The surface that the binder covers, on a LytR/AlgR family response regulator transcription factor from Clostridium, runs from a short, partly hydrophobic helix across a loop rich in aromatic residues to a strand with acidic side chains on and near it. The binder is a helical miniprotein of 71 residues. All structures and outcomes here come from computational prediction rather than measurement, and real binding may differ.

Target sequence: MYSILIVEDDSVQSTILKTMLESLDFQLNIYKATNELEALNILNKNNIDLFFMDIDLGSSSGLELAFKIRKDPKYEFSWIIFLTTHMQYITQAFKEIHCYDYILKPYDKNEVLDIH

Starting binder sequence: GEEEVVEEMKEFVKEDFSELIKLVKEGKKVPGFTEDDRNIFKELILAPNDKQYVKAFRKVSRAYFKFLRAN

The predicted pose of the binder on its target:
Amino acid sequence: MYSILIVEDDSVQSTILKTMLESLDFQLNIYKATNELEALNILNKNNIDLFFMDIDLGSSSGLELAFKIRKDPKYEFSWIIFLTTHMQYITQAFKEIHCYDYILKPYDKNEVLDIH
Amino acid sequence: GEEEVVEEMKEFVKEDFSELIKLVKEGKKVPGFTEDDRNIFKELILAPNDKQYVKAFRKVSRAYFKFLRAN
């Protein structure tokens, strides 16, 4: 069983992503957060195997959240996938966060489901 | 703009991936690379335009992260 955290301030987009992930033949626990505080509260209570995060979370930043996640040794090598409209952070995301992928919205379903 | 993003990508590639790119260009084995991994690096080397360079950069970065994890 895999635990996934989706961090996205648009509940329609997070529900669409959740539905896509649930189409996989895996037993998943999917958590949803709309901002950094909610995400950190979930992390305090649960172990997360995979992160999907938008960079623009309105009042907070997914990139800053990713830096905080990486400070915990438990998550040093965890898969962080950015899903965002903002291209300008792509190099920083790979160089400094060591993200697994950086996917630009609007995205194709197989860009998400083709993760290994 | 987009040109600045691609230039930043090229600088990162030059700094961090240059040794791997050199080995791939020379046809030498890279320990732990599959044939798919080598083809991904070739795609970056041979990218004909910025759009294809960005697509290849994502794949190369992902392959590099997998390689580091397996280390």
């Amino acid at each position: 069983m895999y635990s996934i955290l989706i961090v996205e301030d648009d509940s329609v987009q997070s529900t669409i992503l959740k539905t896509m992930l649930e189409s996989l033949d895996f037993q998943l626990n999917i958590y949803k957060a709309t901002n950094e505080l909610e995400a950190l509260n979930i992390l305090n209570k649960n172990n997360i195997d995979l992160f999907f995060m938008d960079i623009d979370l309105g009042s907070s930043s997914g990139l800053e959240l990713a830096f905080k996640i990486r400070k915990d040794p438990k998550y040093e090598f965890s898969w962080i996938i950015f899903l965002t409209t903002h291209m300008q952070y792509i190099t920083q995301a790979f160089k400094e966060i060591h993200c697994y992928d950086y996917i630009l919205k609007p995205y194709d379903k197989n860009e998400v489901l083709d993760i290994h | 703009g987009e040109e600045e993003v691609v230039e930043e990508m090229k600088e990162f590639v030059k700094e961090d991936f240059s040794e791997l790119i050199k080995l791939v260009k020379e046809g030498k084995k890279v320990p732990g690379f599959t044939e798919d991994d080598r083809n991904i690096f070739k795609e970056l080397i041979l990218a004909p335009n910025d759009k294809q360079y960005v697509k290849a950069f994502r794949k190369v970065s992902r392959a590099y992260f997998k390689f580091l994890r397996a280390n």

The binder meets this surface with its first and third helices. On the first, Glu2, Val5, Glu8, Met9 and Phe12 lie along the target helix, which presents Ile90, Thr91 and Lys95 and is preceded by Met87 and Gln88. On the third, Val54 touches the target's Met87, while Phe57, Arg58 and Ser61 surround its Phe94. Further along, Arg62 pairs with the target's Asp101, and Phe65 and Arg69 reach its Phe77. Each variant is compared with the parent, the best design at that point, which is initially the starting binder.

Arg58→Ile, in the third helix, is a poorer predicted binder. The parent's arginine rests against the target's Phe94, forms salt bridges with Asp101 and Glu111, and hydrogen bonds to the backbone of Tyr102. Isoleucine has neither the charge nor the hydrogen bond donors for these polar interactions, which probably explains why the variant cannot be placed reliably on the target.

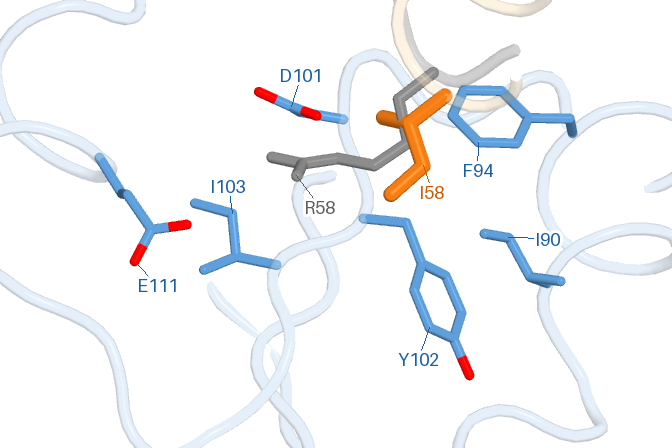
Arg58→Ile near the target's Phe94, Asp101, Tyr102 and Glu111, with the old side chain in gray, the new one in orange and target residues in blue. Only one of the repeated predictions is pictured each time, with dashes for its possible hydrogen bonds; some don't hold up in repeat predictions, and the text doesn't count them.

Glu2→Phe + Arg62→Tyr + Lys66→Glu + Arg69→Ile gives a predicted loss. In the parent, Glu2 touches the target's Met87, Arg62 lies against Tyr100 and pairs with Asp101, Arg69 meets Phe77, and Lys66 has no lasting partner. The variant's binding mode is uncertain. Removing positive charge near an acidic patch is a plausible cause, but no single substitution can be blamed.

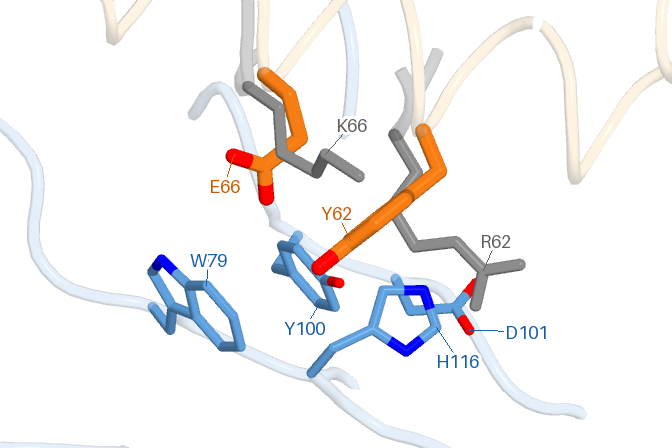
Arg62→Tyr and Lys66→Glu, superimposed on the parent's pose, beside the target's Trp79, Tyr100, Asp101 and His116.

Glu8→Gln + Phe12→Tyr + Ser61→Tyr + Arg62→Met underperforms in silico, and no dependable complex emerges. The first pair alters residues that lie on the target's Thr91. The second puts a large ring where a small serine meets Phe94 and removes the charge that pairs with Asp101. Crowding and the missing salt bridge could each contribute.

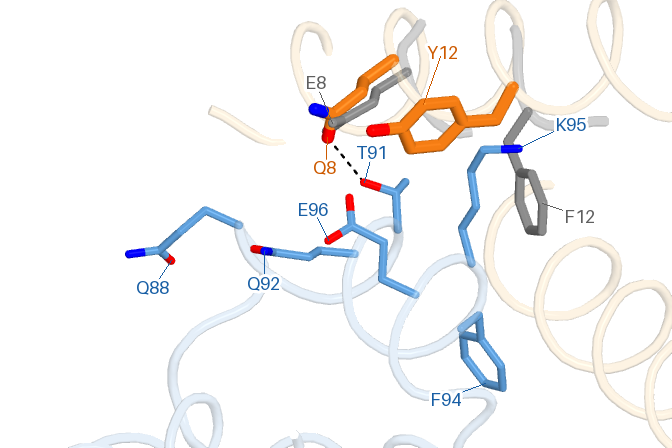
Phe12→Tyr and Glu8→Gln beside the target's Gln88, Thr91, Phe94 and Lys95.

Phe57→Leu leaves predicted binding about the same. Leucine still contacts the target's Phe94, so an aromatic ring appears dispensable here. The binder's Ser61 gains a hydrogen bond to the backbone of Cys99, and its Phe65 trades His98 for Ser78 and Trp79, while Arg58 comes off Phe94. These shifts seem to cancel, and the parent is retained.

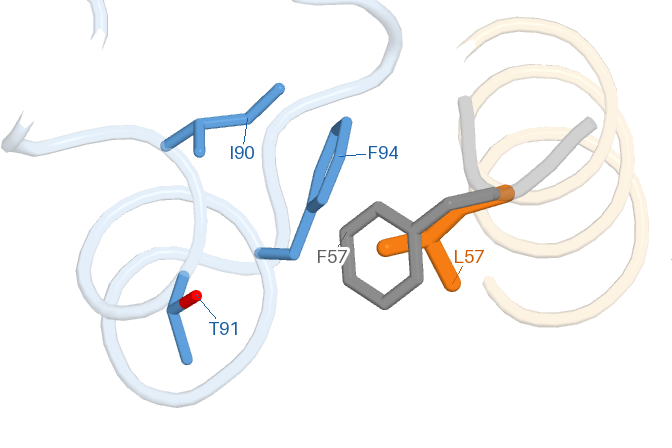
Phe57→Leu with the target's Ile90, Thr91 and Phe94.

With Glu8→Arg + Met9→Gln + Ser61→Gly + Lys66→Ile, the result is a poorer predicted binder, whose position on the target is unresolved. The set reverses a charge beside the target's Thr91, makes the side chain on Ile90 polar, and removes the one at position 61 that touches Phe94. Glycine also tends to destabilize helices. Any of these could matter, as could the loss of Lys66, although it has no regular contact in the parent.

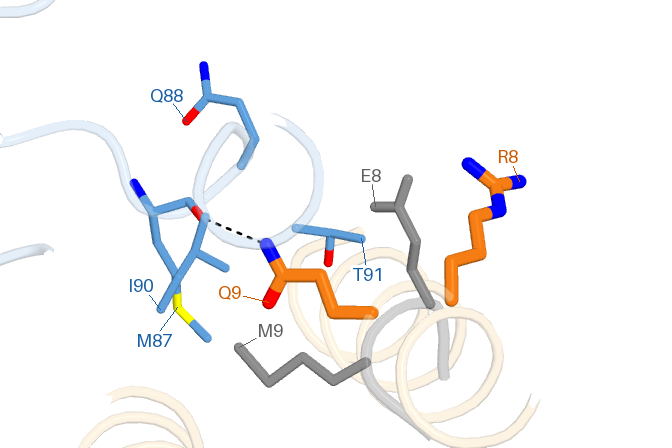
Met9→Gln and Glu8→Arg near the target's Met87, Gln88, Ile90 and Thr91.

Phe12→Thr, in the first helix, is neutral in silico. The smaller threonine keeps the contacts with the target's Thr91 and Lys95. The salt bridge to Lys95 passes from the binder's Glu15 to its Asp16, and Arg58 loses its pairing with Glu111. The ring at position 12 thus seems unnecessary in this background, but the substitution offers no advantage and is not kept.

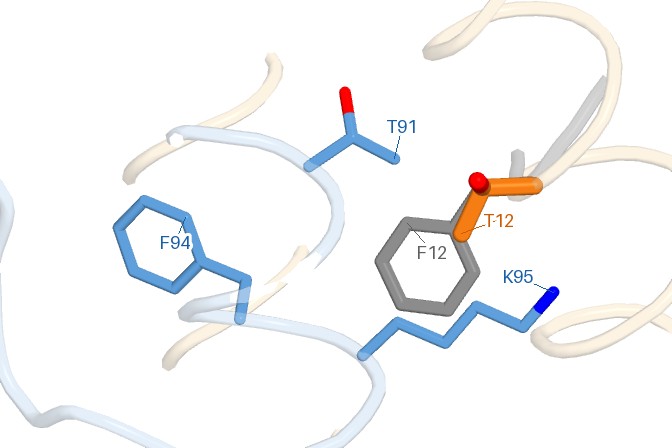
Phe12→Thr against the target's Thr91, Phe94 and Lys95.

A predicted loss follows Glu8→Arg + Val54→Lys + Ser61→Ala + Arg62→Tyr. The parent's residues meet the target's Thr91, Met87, Phe94 and Asp101, respectively, whereas the variant has no trustworthy placement. A charged lysine may suit the nonpolar Met87 poorly, and tyrosine cannot form the salt bridge to Asp101, but the effects cannot be separated.

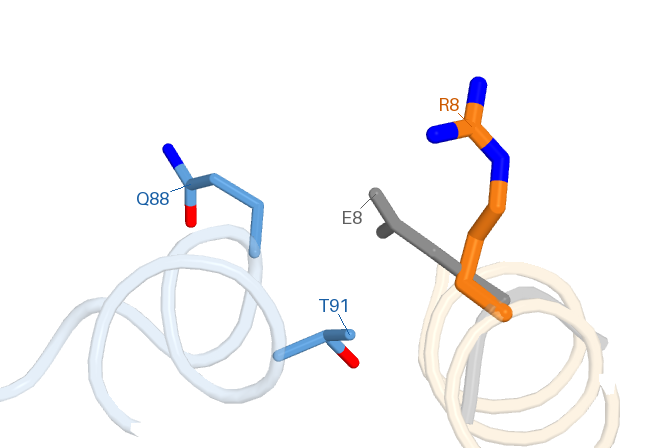
Glu8→Arg, overlaid on the parent's pose, near the target's Gln88 and Thr91.

Glu8→Tyr on its own also underperforms in silico, leaving the binding mode undefined. The glutamate merely rests on the target's Thr91, a contact that does little to explain the result. Since every replacement tried here removes a negative charge, that charge may matter, although only tyrosine is tested alone.

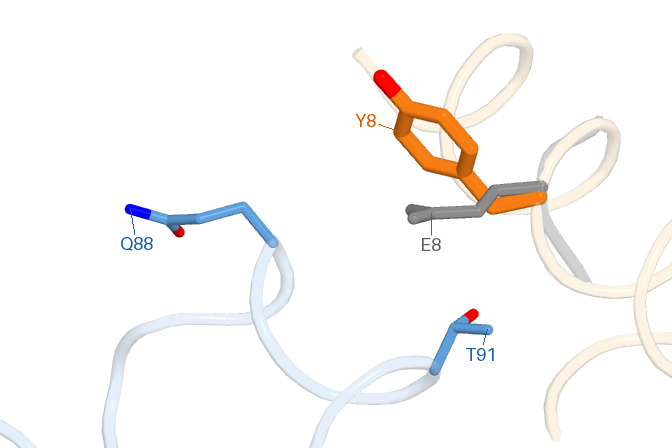
Glu8→Tyr, overlaid on the parent's pose, with the target's Gln88 and Thr91.

Pro48→Lys, in the loop before the third helix, is a better predicted binder. Neither residue makes a sustained contact with the target, and the only new interaction is a distant one, between the binder's Phe65 and the target's Trp79. The benefit is presumably indirect, perhaps through loop conformation or overall charge. This variant becomes the parent.

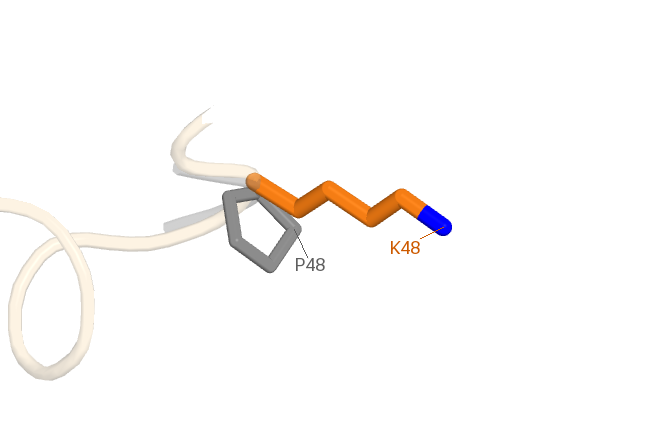
Pro48→Lys, with no target residue close enough to be shown.

Ser61→Asn produces a large predicted gain. Like serine, asparagine lies against the target's Phe94, but the binder's Phe12 now reaches that ring too, and its Arg62 settles against Asp101. The somewhat larger side chain may fill the middle of the interface better, though these modest changes do not fully account for the size of the effect. Asn61 is carried forward with Lys48.

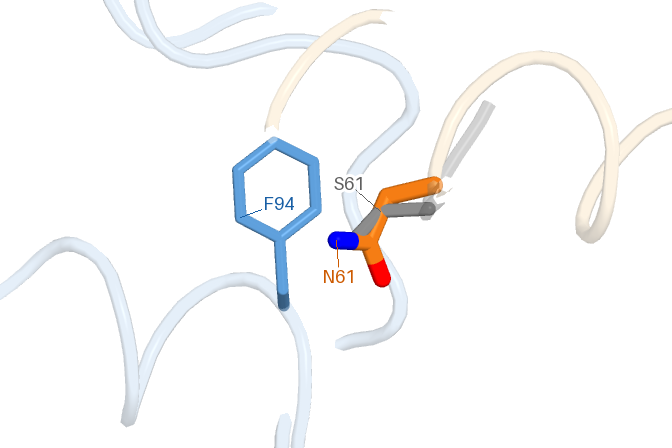
Ser61→Asn beside the target's Phe94.

Phe57→Leu + Arg62→Tyr + Lys66→Arg + Arg69→Met is a far poorer predicted binder, with no reliable docked arrangement. In the current parent, Arg62 pairs with the target's Asp101, Lys66 both touches and hydrogen bonds to Tyr100, and Arg69 rests on Phe77. Leu57 alone is tolerated in the starting design, which points toward the other substitutions. Every variant lacking Arg62 has fared worse in the predictions, but always with other changes present.

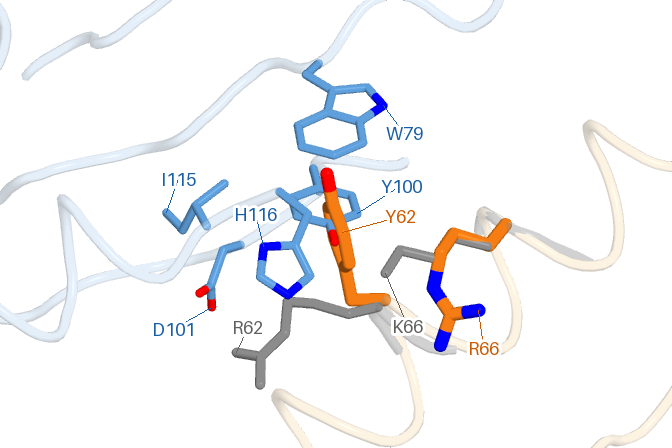
Arg62→Tyr and Lys66→Arg, superimposed on the parent's pose, near the target's Trp79, Tyr100, Asp101 and His116.

Phe57→Met outperforms the parent in silico. Methionine keeps the contact with the target's Phe94, and the binder's Asn61 now hydrogen bonds to the backbone of Cys99 and Tyr100, although Arg58 leaves Phe94 and Lys66 loses its hydrogen bond to Tyr100. A flexible side chain may let the helix sit closer to the target loop. Leu57 likewise brings a hydrogen bond from position 61, albeit in another background and without a net benefit. Met57 joins the parent.

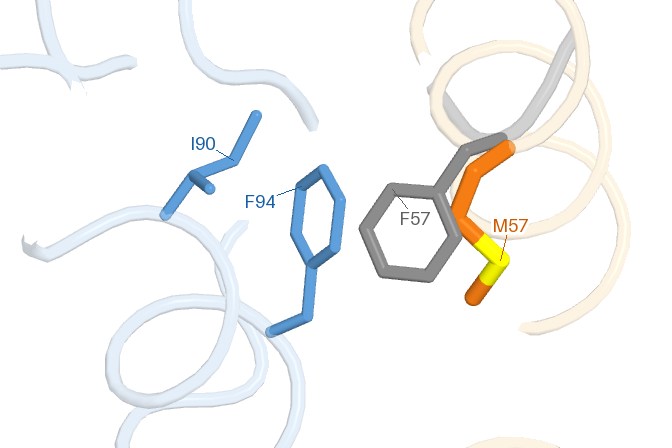
Phe57→Met with the target's Ile90 and Phe94.

For Asn61→Ala, the outcome is a predicted loss. Alanine still touches the target's Phe94, but a methyl group cannot hydrogen bond to the backbone of Cys99 and Tyr100. The binder's Arg62 no longer lies against Asp101 and finds new hydrogen bonds to Tyr100 and the Asp114 backbone, while its Leu68 meets His98. These apparently fail to compensate, suggesting that the amide of Asn61 matters as well as its bulk.

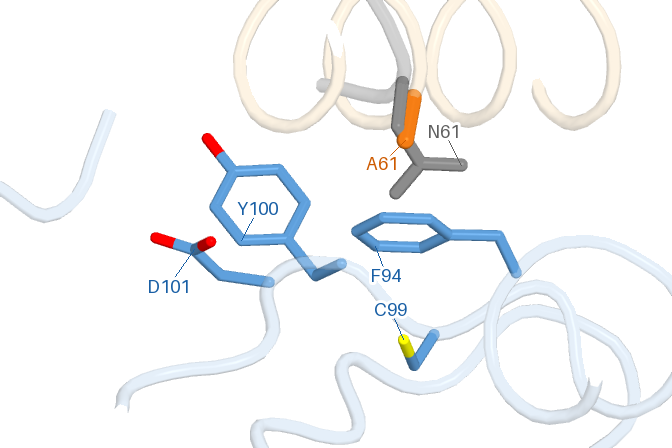
Asn61→Ala near the target's Phe94, Cys99, Tyr100 and Asp101.

Phe65→Asn, further along the third helix, makes a poorer predicted binder. The parent's ring nestles against the target's Trp79 and Tyr100, and asparagine exchanges these contacts for a hydrogen bond to the backbone of Cys99. That bond seems inadequate payment for the nonpolar surface left uncovered.

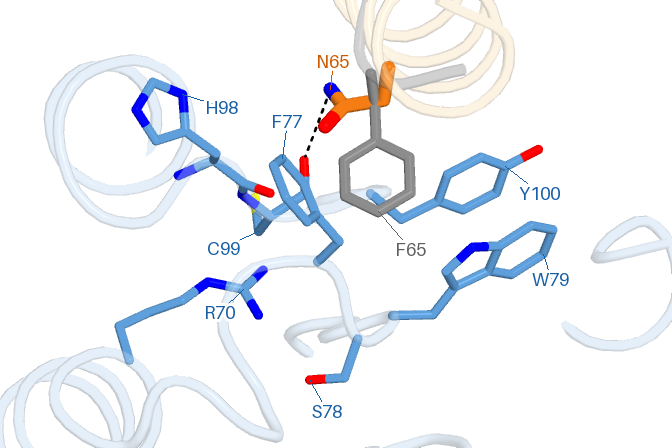
Phe65→Asn among the target's Phe77, Trp79, His98, Cys99 and Tyr100.

Arg69→Lys brings no appreciable change in predicted binding. In this parent the arginine touches the target's Phe77 and Trp79 and hydrogen bonds to the Phe77 backbone, whereas lysine keeps only the packing against Phe77. Elsewhere, the binder's Phe65 gains His98 and its Arg62 loses close contact with Asp101. Either long, basic side chain appears adequate at this edge, and Arg69 stays.

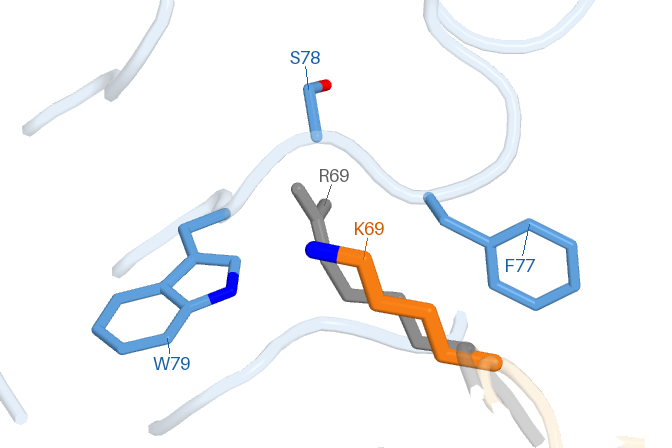
Arg69→Lys beside the target's Phe77, Ser78 and Trp79.

Val5→Ile + Met9→Leu + Lys51→Ala + Leu68→Arg yields a predicted gain. Ile5 extends from the target's Met87 to Gln88. Leu9 lies on Phe94, where methionine touched Ile90, and its backbone hydrogen bonds to Thr91. Arg68 lies against Phe77 and His98, which leucine only grazes, while position 51 has no regular target contact before or after. The binder's Arg58 also reaches Ile103, and its Phe65 reaches Cys99. Fuller coverage at both ends of the site is a reasonable explanation, but the credit belongs to the set, which is adopted whole.

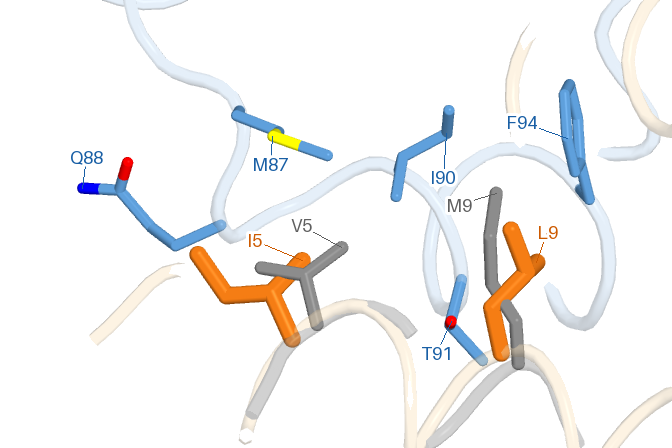
Val5→Ile and Met9→Leu along the target's Met87, Gln88, Ile90, Thr91 and Phe94.

Met57→Ile underperforms in silico. Isoleucine only brushes the target's Phe94, and the binder's Arg58 loses Ile103, although its Leu9 picks up Ile90 and Thr91. Phenylalanine, leucine and methionine all reach Phe94 from this position, so the likely problem is shape: isoleucine branches next to the backbone and may not project far enough.

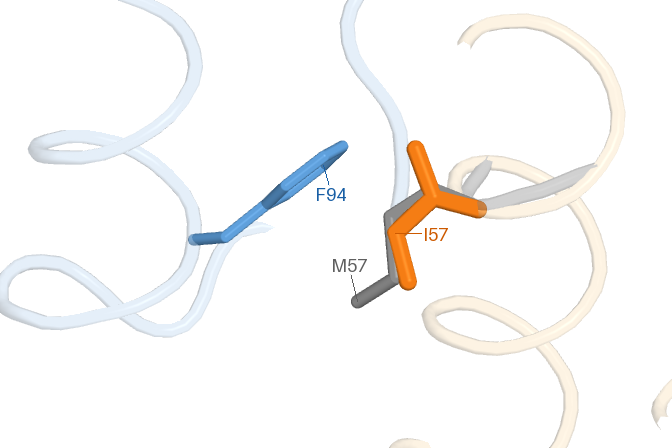
Met57→Ile facing the target's Phe94.

Phe65→Tyr causes a large predicted loss. Tyrosine keeps the contacts with the target's Trp79, Cys99 and Tyr100 and adds a hydrogen bond to the His98 backbone, while the binder's Arg68 loses His98. This hardly explains so large an effect, though burying a hydroxyl group may be costly. As with asparagine, a polar group here gains a hydrogen bond in a design that fares worse.

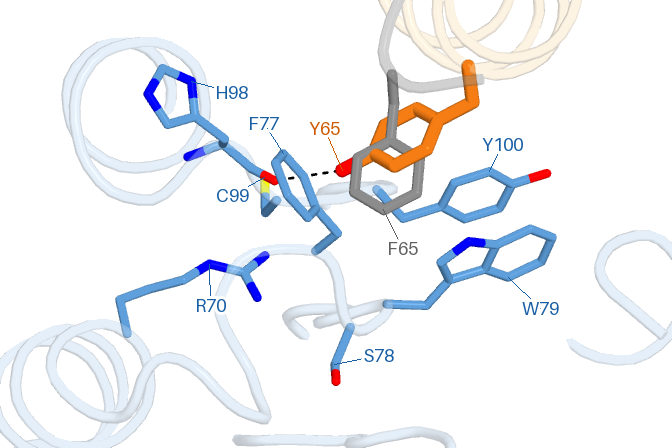
Phe65→Tyr among the target's Phe77, Trp79, His98, Cys99 and Tyr100.

The best design overall carries Val5→Ile + Met9→Leu + Pro48→Lys + Lys51→Ala + Phe57→Met + Ser61→Asn + Leu68→Arg. It is a far better predicted binder than the starting design, and its interface is modelled with confidence.

Final binder sequence: GEEEIVEELKEFVKEDFSELIKLVKEGKKVPGFTEDDRNIFKELILAKNDAQYVKAMRKVNRAYFKFRRAN

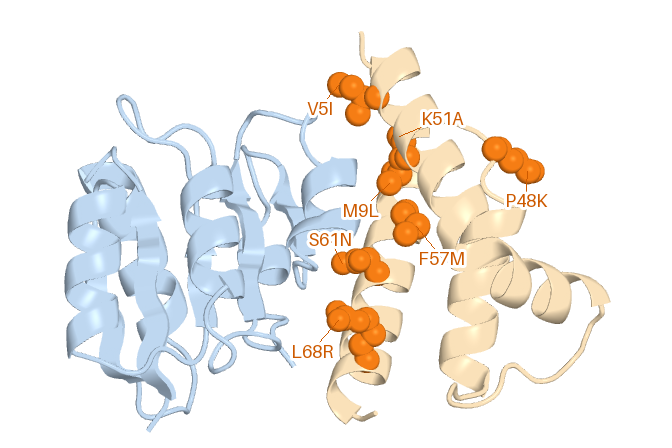
The whole final complex, with the target in pale blue, the binder in pale orange and the side chains that differ from the start as orange spheres.

The predictions favor a binder that encloses the target's Phe94, here with Leu9, Phe12, Met57 and Asn61. Position 57 does best with a flexible hydrophobic residue long enough to reach the ring, and position 61 with asparagine, which can also hydrogen bond to the backbone of the target's Cys99 and Tyr100. Position 65 needs a nonpolar ring against the target's Trp79 and Tyr100. The acidic Asp101 and Glu111 call for arginine at binder position 58 and, on less direct evidence, at 62. At the edges, Ile5 and Val54 cover the target's Met87, and long basic residues at 68 and 69 lie on its Phe77. Positions 12 and 69 tolerate some change, and lysine is preferred to proline at 48, away from the contact surface. The predictions argue against removing Arg58, replacing Glu8 with tyrosine, placing isoleucine at 57, trimming Asn61 to alanine, or introducing a polar group at 65, even one that forms a new hydrogen bond.